Designing a minibinder against CpcD

The target is CpcD from Cyanobacteriota.

Target sequence: MFQSPEGEHSSSQFRLPSYRPDQLCHILLGDYSAVVGAINRMEVLGYCDRTAWIKPIATGRSGEYISVMSRRLGRPDT

Starting binder sequence: SKTPEPAIYEREAPAKPDDADIEAIVDDFAAKYGVKKENLIILDAKLVKDDKGKPRLRLRILSFTYDDN

This is the structural model for those sequences.
């Protein structure tokens, strides 16, 4: 049974950003604590500051949160 | 520090919208607000009805152009 509640039609609601070769988009999806934990772990490992990520936002799916961090990649011929 | 909020963007749609209908609305949003599509995430797309019962797609769009280089 397709869930066709008011305001929902497609089984594919979430959409990733368009591809860009000069950009690496980081998306975390999961429970709130899992998303926060991953962000904190990346800071501990020296990958990026916690503040590079947006505050986790509820996606509207039960219990699911999203955070995003995008960074520019160097040119391939540098 | 500040946290971006998702934008609500709504347009008339067919009763059973497909991926092309969603993409057209995203293109319209990007052009209207002067943003790049690669910096947008569609969090949700809901089929809703206006006051006359006509179908509309309501998108929750997260912009993430946080890097001001």
């Amino acid at each position: 049974m397709f869930q066709s509640p008011e305001g929902e039609h497609s089984s594919s609601q979430f959409r990733l950003p368009s591809y860009r070769p000069d950009q690496l988009c980081h998306i975390l999806l999961g429970d709130y604590s899992a998303v926060v934990g991953a962000i904190n772990r990346m800071e501990v490992l020296g990958y990026c500051d916690r503040t590079a990520w947006i505050k986790p936002i509820a996606t509207g799916r039960s219990g699911e949160y999203i955070s995003v961090m995008s960074r520019r990649l160097g040119r391939p011929d540098t | 520090s500040k946290t971006p909020e998702p934008a609500i963007y709504e347009r008339e749609a067919p009763a059973k919208p497909d991926d092309a209908d969603i993409e057209a609305i995203v293109d319209d949003f990007a052009a209207k607000y002067g943003v790049k599509k690669e910096n947008l995430i569609i969090l949700d797309a809901k089929l809703v009805k206006d006051d006359k019962g006509k179908p509309r797609l309501r998108l929750r769009i997260l912009s993430f152009t946080y890097d001001d280089n």

All structures and binding outcomes here are computed predictions, not measurements.

1. Problem: Will N39E+L62V let the binder engage the target more strongly than the starting design? Solution: No, it is predicted to bind about as strongly. The mutations put a negative charge in a loop and shorten a hydrophobic side chain in the third strand. Neither design docks reliably, so contacts offer no explanation. The starting design remains the template, meaning the best design so far, on which each new one is built.

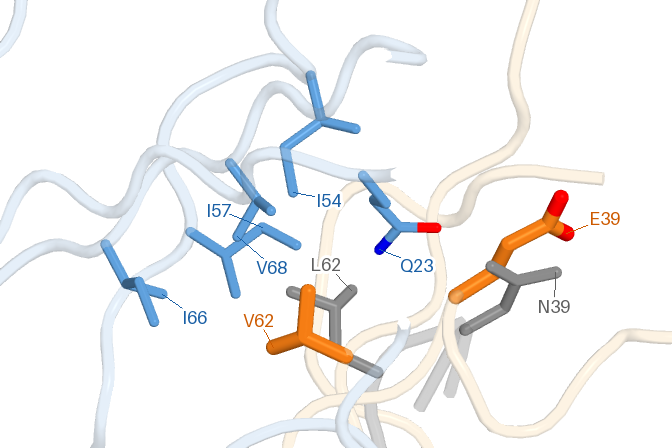
Binder mutations N39E+L62V are shown with target Gln23, Ile54, Ile57, Ile66 and Val68, with old side chains in gray, new ones in orange and target residues in blue. Dashes in these pictures mark polar contacts in a single prediction; the description keeps to bonds found in a majority of the models.

2. Problem: Does the I42H+Y66R design retain less affinity than the template? Solution: Yes, it is predicted to retain less. Binder Ile42 in the second strand becomes more polar, and binder Tyr66 in a loop trades its ring for a positive charge. With no dependable pose before or after, and both mutations made together, the loss cannot be assigned to either. Both are dropped.

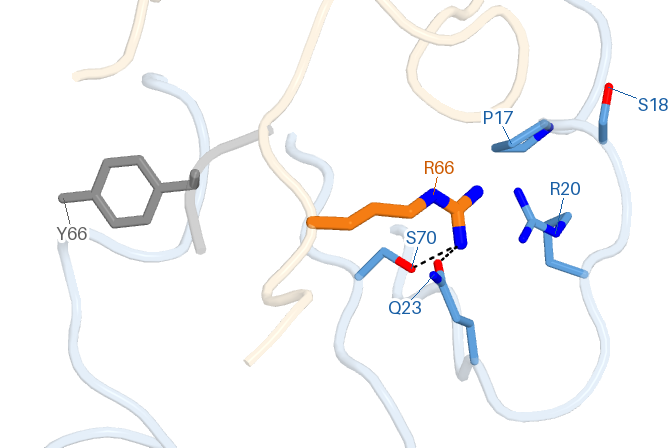
Y66R is shown with target Pro17, Ser18, Arg20, Gln23 and Ser70, with the old binder laid onto the new pose.

3. Problem: Should I expect K2N to leave binding intact, or change it? Solution: Expect it to stay about the same. The binder's new Asn2, in the N-terminal loop, just grazes target Ile54, while the template has no reliable pose for comparison. The mutation is not kept.

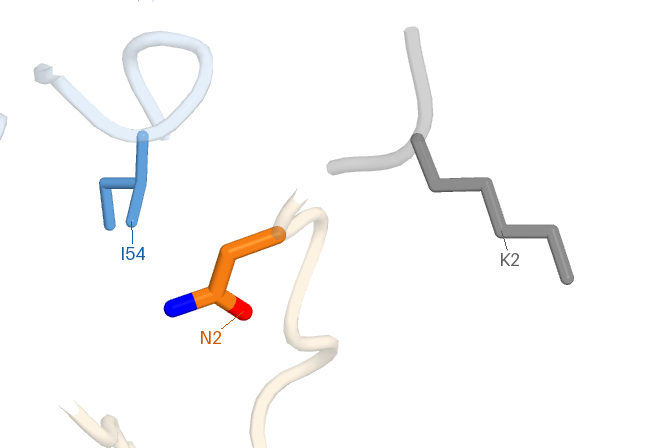
K2N is shown with target Ile54, with the old binder superimposed on the new pose.

4. Problem: Does E38A make the binder stick better to the target? Solution: Yes, it improves predicted binding. The binder now has a defined pose, in which its loop residue Ala38 rests against target Arg20. A glutamate might seem the natural partner for arginine, but this spot may suit a small side chain better than a long, charged one. The E38A design becomes the template.

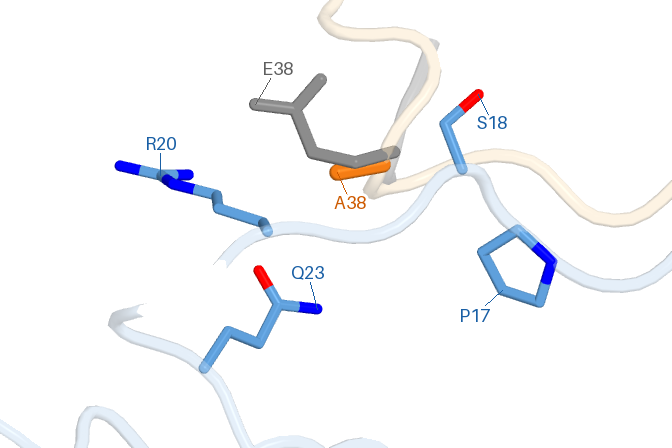
E38A is shown with target Pro17, Ser18, Arg20 and Gln23.

5. Problem: True or false: K2N would boost the affinity of this new template. Solution: False; predicted affinity stays level. Binder Lys2 lies against target Ile54, which the shorter asparagine hardly reaches. Elsewhere, binder Asp67 gains a main-chain hydrogen bond with target Ser70. These changes may offset each other, or both may matter little. The template keeps Lys2.

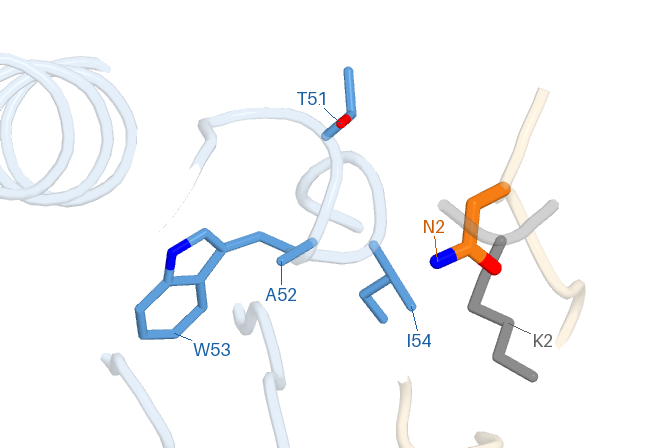
K2N is shown with target Thr51, Ala52, Trp53 and Ile54.

6. Problem: Were the binder to carry D68W, how would it fare relative to the template? Solution: It is predicted to be on par. Binder Asp68, in the C-terminal loop, has no lasting contact with the target, whereas tryptophan lies against target Arg72. An aromatic ring can pair well with arginine, but this added contact brings no clear benefit, and the template is unchanged.

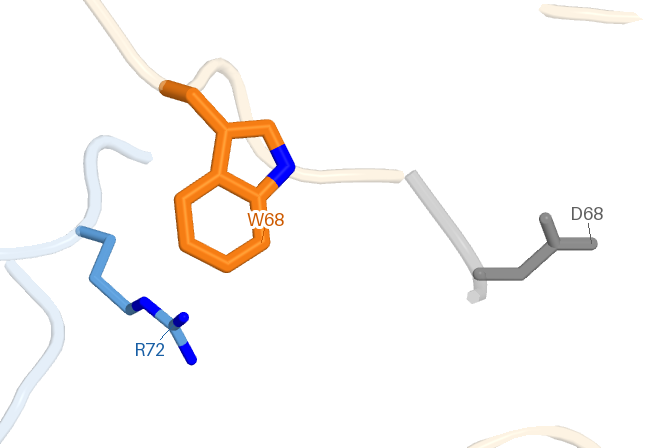
D68W is shown with target Arg72, with the old binder laid onto the new pose.

7. Problem: Will P6Y let the binder engage the target more strongly? Solution: No, less strongly, according to the prediction. Binder Pro6, in the first strand, sits against target Ile57, and with tyrosine there the binder can no longer be placed reliably. The large ring may not fit, though no dependable contacts confirm this. The mutation is discarded.

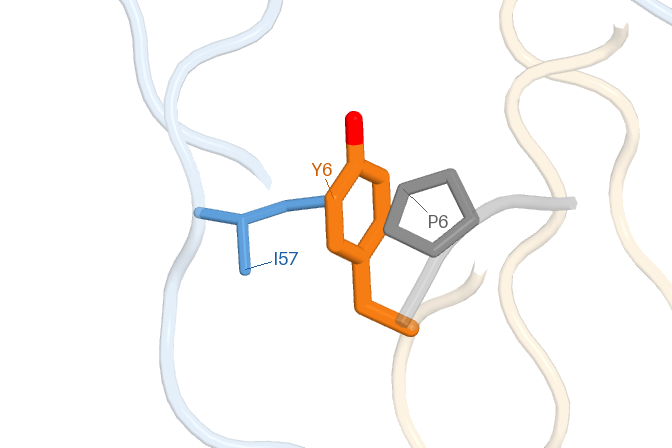
P6Y is shown with target Ile57.

8. Problem: Does the A38L design retain less affinity than the template? Solution: Yes, its computed affinity is lower. Binder Ala38 nestles against target Arg20, while leucine leaves the pose uncertain. Since both charged glutamate and hydrophobic leucine fare worse than alanine, limited room at this loop position is a reasonable inference. The template keeps Ala38.

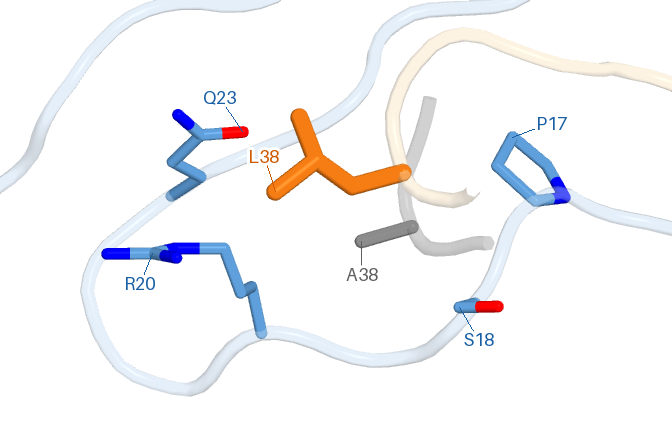
A38L is shown with target Pro17, Ser18, Arg20 and Gln23.

9. Problem: Should I expect D18Y to leave binding intact, or change it? Solution: Expect a change for the worse. Binder Asp18 lies in a loop and makes no consistent target contact, yet the tyrosine design lacks a settled pose. Contacts do not explain this; perhaps aspartate supports the binder's own shape just before its first helix. The mutation is dropped.

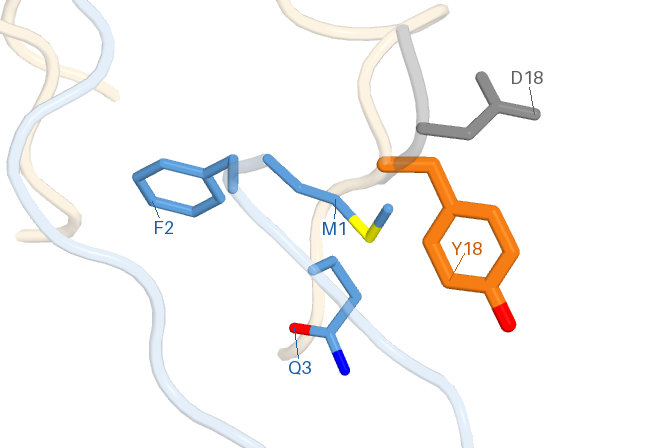
D18Y is shown with target Met1, Phe2 and Gln3.

10. Problem: In your view, does K36E+D68W make the binder stick better? Solution: Yes, predicted binding improves greatly. The binder's loop residue Lys36 only brushes target Arg20, whereas glutamate forms salt bridges with target Arg20 and Arg72. Binder Trp68, replacing the unengaged aspartate, lies against target Arg72 and Pro76. Binder Tyr66 also gains packing and a hydrogen bond with target Arg72, and the backbone of binder Ala38 hydrogen-bonds to target Gln23, although binder Ile41 loses touch with target Val68. Because D68W alone is neutral in design 6, the gain appears to need K36E, plausibly because it puts a negative charge beside the arginines. K36E is not tested alone, so the tryptophan may still cooperate. Both mutations enter the template.

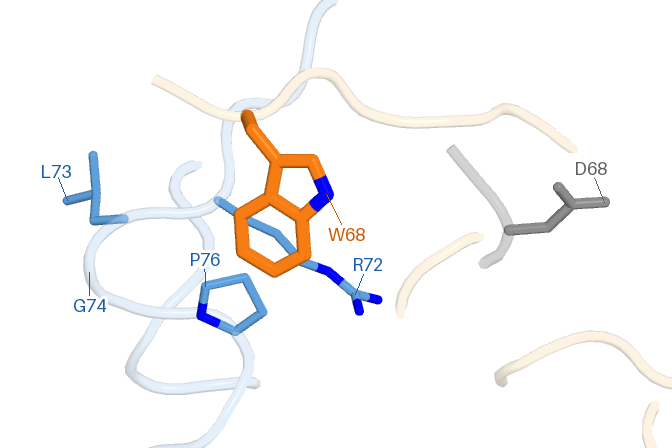
D68W is shown with target Arg72, Leu73, Gly74 and Pro76, with the old binder superimposed on the new pose.

11. Problem: True or false: P4G would boost the binder's affinity. Solution: False; computed affinity is about level. Binder Pro4, in the N-terminal loop, leans on target Ile54, while glycine only skims target Ile57. Losing the ring costs little, which suggests that this contact is dispensable. The template stays as it is.

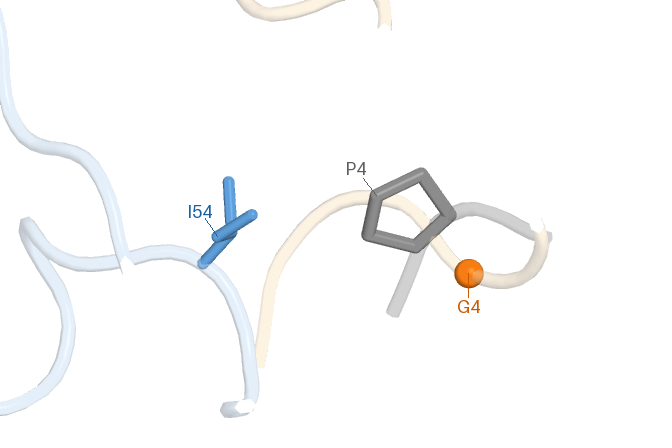
P4G is shown with target Ile54.

12. Problem: Were the binder to carry L43R, how would it compare with the template? Solution: It is predicted to fare far worse. Binder Leu43, in the second strand, meets the hydrophobic target residues Phe14 and Ile66. Arginine keeps target Phe14 but trades Ile66 for Thr59 and Arg61, forming a salt bridge with target Glu64 while lying near the positive charge of Arg61. The pose shifts: binder Arg60 and Leu62 reach target Gly60 and Thr59, respectively, but binder Pro6 leaves target Ile57. Target Arg15 loses its packing and salt bridge with binder Asp19 and ends up near the like-charged binder Lys37. The new salt bridge apparently cannot repay the lost contacts and added repulsion. The template keeps Leu43.

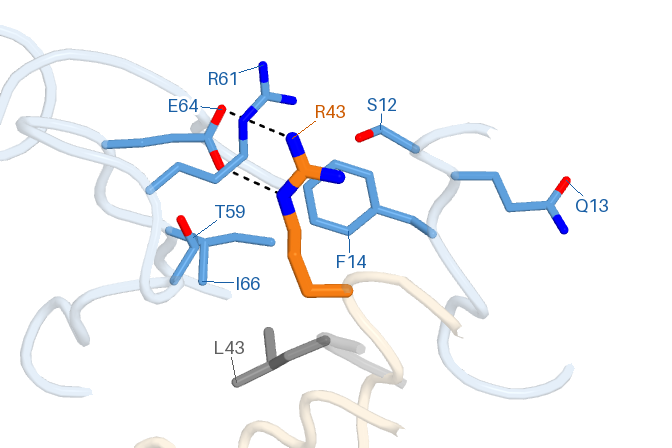
L43R is shown with target residues including Phe14, Thr59, Arg61, Glu64 and Ile66.

13. Problem: Will L62Q let the binder engage the target more strongly? Solution: No, modelled binding is much weaker. Binder Leu62, in the third strand, fits against target Ile54, Ile57 and Ile66, and glutamine no longer reaches the last of these. Binder Thr3 gains contact with target Ile54, but binder Pro6, Ile41 and Leu43 lose target Ile57, Ile27 and Ile66, respectively. A polar amide probably suits this hydrophobic patch poorly and loosens the surrounding packing. The valine in design 1 says little about size here, since it comes with another mutation and no reliable pose. The template keeps Leu62.

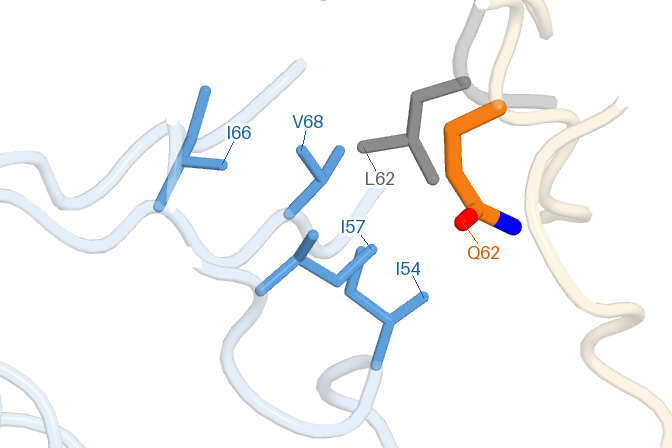
L62Q is shown with target Ile54, Ile57, Ile66 and Val68.

14. Problem: Does the N69E design retain less affinity than the template? Solution: No, it is predicted to retain about the same. Like asparagine, glutamate at the binder's C-terminus touches target Arg71 and shares a main-chain hydrogen bond with target Arg72. It and binder Trp68 also pick up target Leu73, but no new salt bridge appears. The backbone may matter more than the side chain here, and the mutation is not kept.

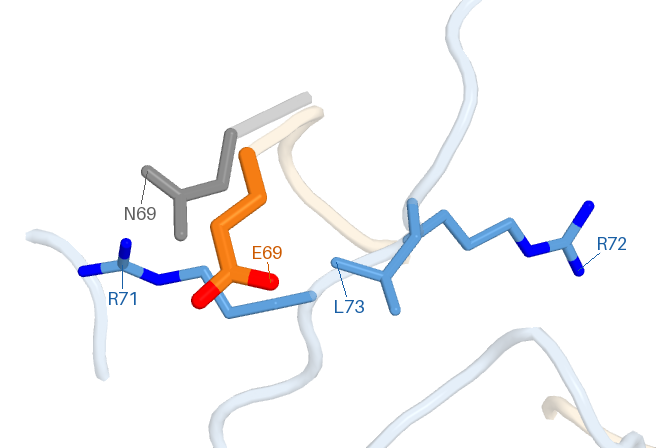
N69E is shown with target Arg71, Arg72 and Leu73.

15. Problem: Should I expect P6T to leave binding intact, or change it? Solution: Expect a change for the better. Threonine touches target Ile57 more lightly than proline does, but the binder's N-terminus gains contacts: its Ser1 meets target Lys55, and its Lys2 rests on target Ala52 and forms a main-chain hydrogen bond with target Trp53. Meanwhile, binder Ala38 loses its hydrogen bond to target Gln23, and binder Phe64 leaves target Ser70. Threonine suits strands and lacks tyrosine's bulk, so it may help the first strand guide the N-terminus onto the target. P6T joins the template.

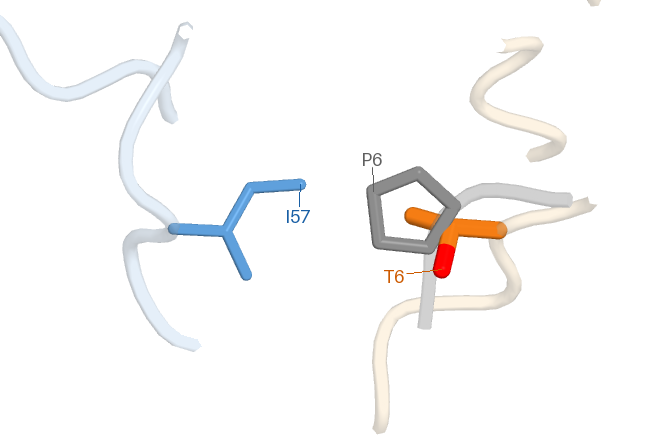
P6T is shown with target Ile57.

16. Problem: Does K46S make the binder stick better to the target? Solution: No, predicted binding stays roughly where it was. Binder Lys46, in the second strand, makes only glancing contact with target Phe2, and serine is just as lightly engaged with target Phe2 and Ser10. The position seems peripheral, and the template is unchanged.

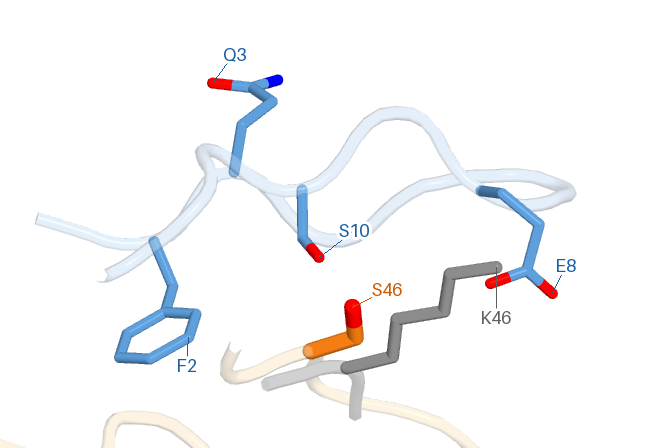
K46S is shown with target Phe2, Gln3, Glu8 and Ser10.

17. Problem: True or false: N69D would boost the binder's affinity. Solution: False; modelled affinity holds level. In this template, the binder's terminal Asn69 already touches target Arg71 and Leu73 and pairs its backbone with that of target Arg72. Aspartate does the same, and the backbone of binder Ala38 regains its hydrogen bond to target Gln23. As with glutamate, the added charge brings no evident advantage, so the template keeps Asn69.

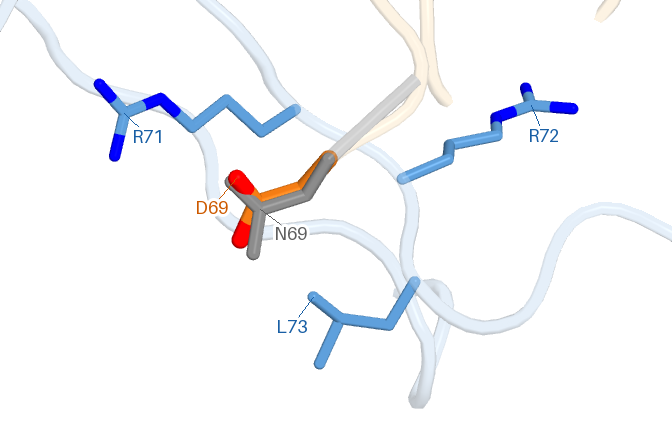
N69D is shown with target Arg71, Arg72 and Leu73.

The best design overall is design 15, which carries P6T+K36E+E38A+D68W. It is predicted to bind far better than the starting design, and its interface is modelled with confidence.

Final binder sequence: SKTPETAIYEREAPAKPDDADIEAIVDDFAAKYGVEKANLIILDAKLVKDDKGKPRLRLRILSFTYDWN

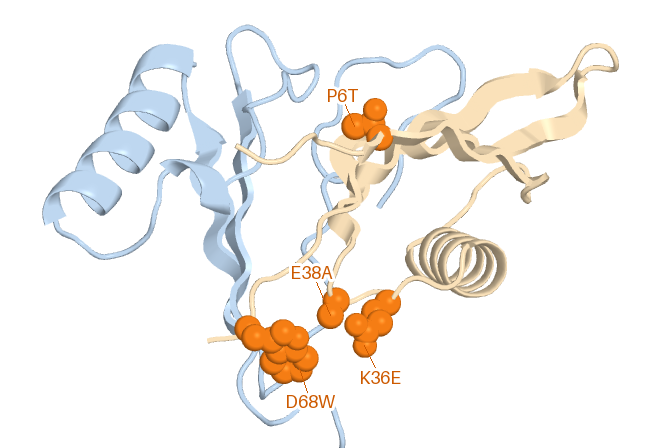
The final complex is shown with the target in pale blue, the binder in pale orange and the side chains that differ from the start as orange spheres.

Against CpcD, the predictions favor a hydrophobic binder face. Binder Leu62 covers target Ile54, Ile57 and Ile66, binder Ile41 and Leu43 also meet target Ile66, and binder Phe64 lies on target Pro17, Cys25 and Val68. Around this face, they favor acidic side chains placed to pair with arginines: binder Glu36 with target Arg20 and Arg72, and probably binder Asp19, not itself mutated, with target Arg15.

They also favor a small residue at binder position 38 and threonine at position 6. Both binder termini form main-chain hydrogen bonds with the target, and the aromatic binder residues Tyr66 and Trp68 lie against target Arg72, though neither is shown to help alone. Binder positions 2, 4, 46 and 69 tolerate the mutations tried.

Above all, the predictions argue against a positive charge at binder position 43 or a polar side chain at 62. They also disfavor bulky residues at 6 and 38, and tyrosine in place of binder Asp18.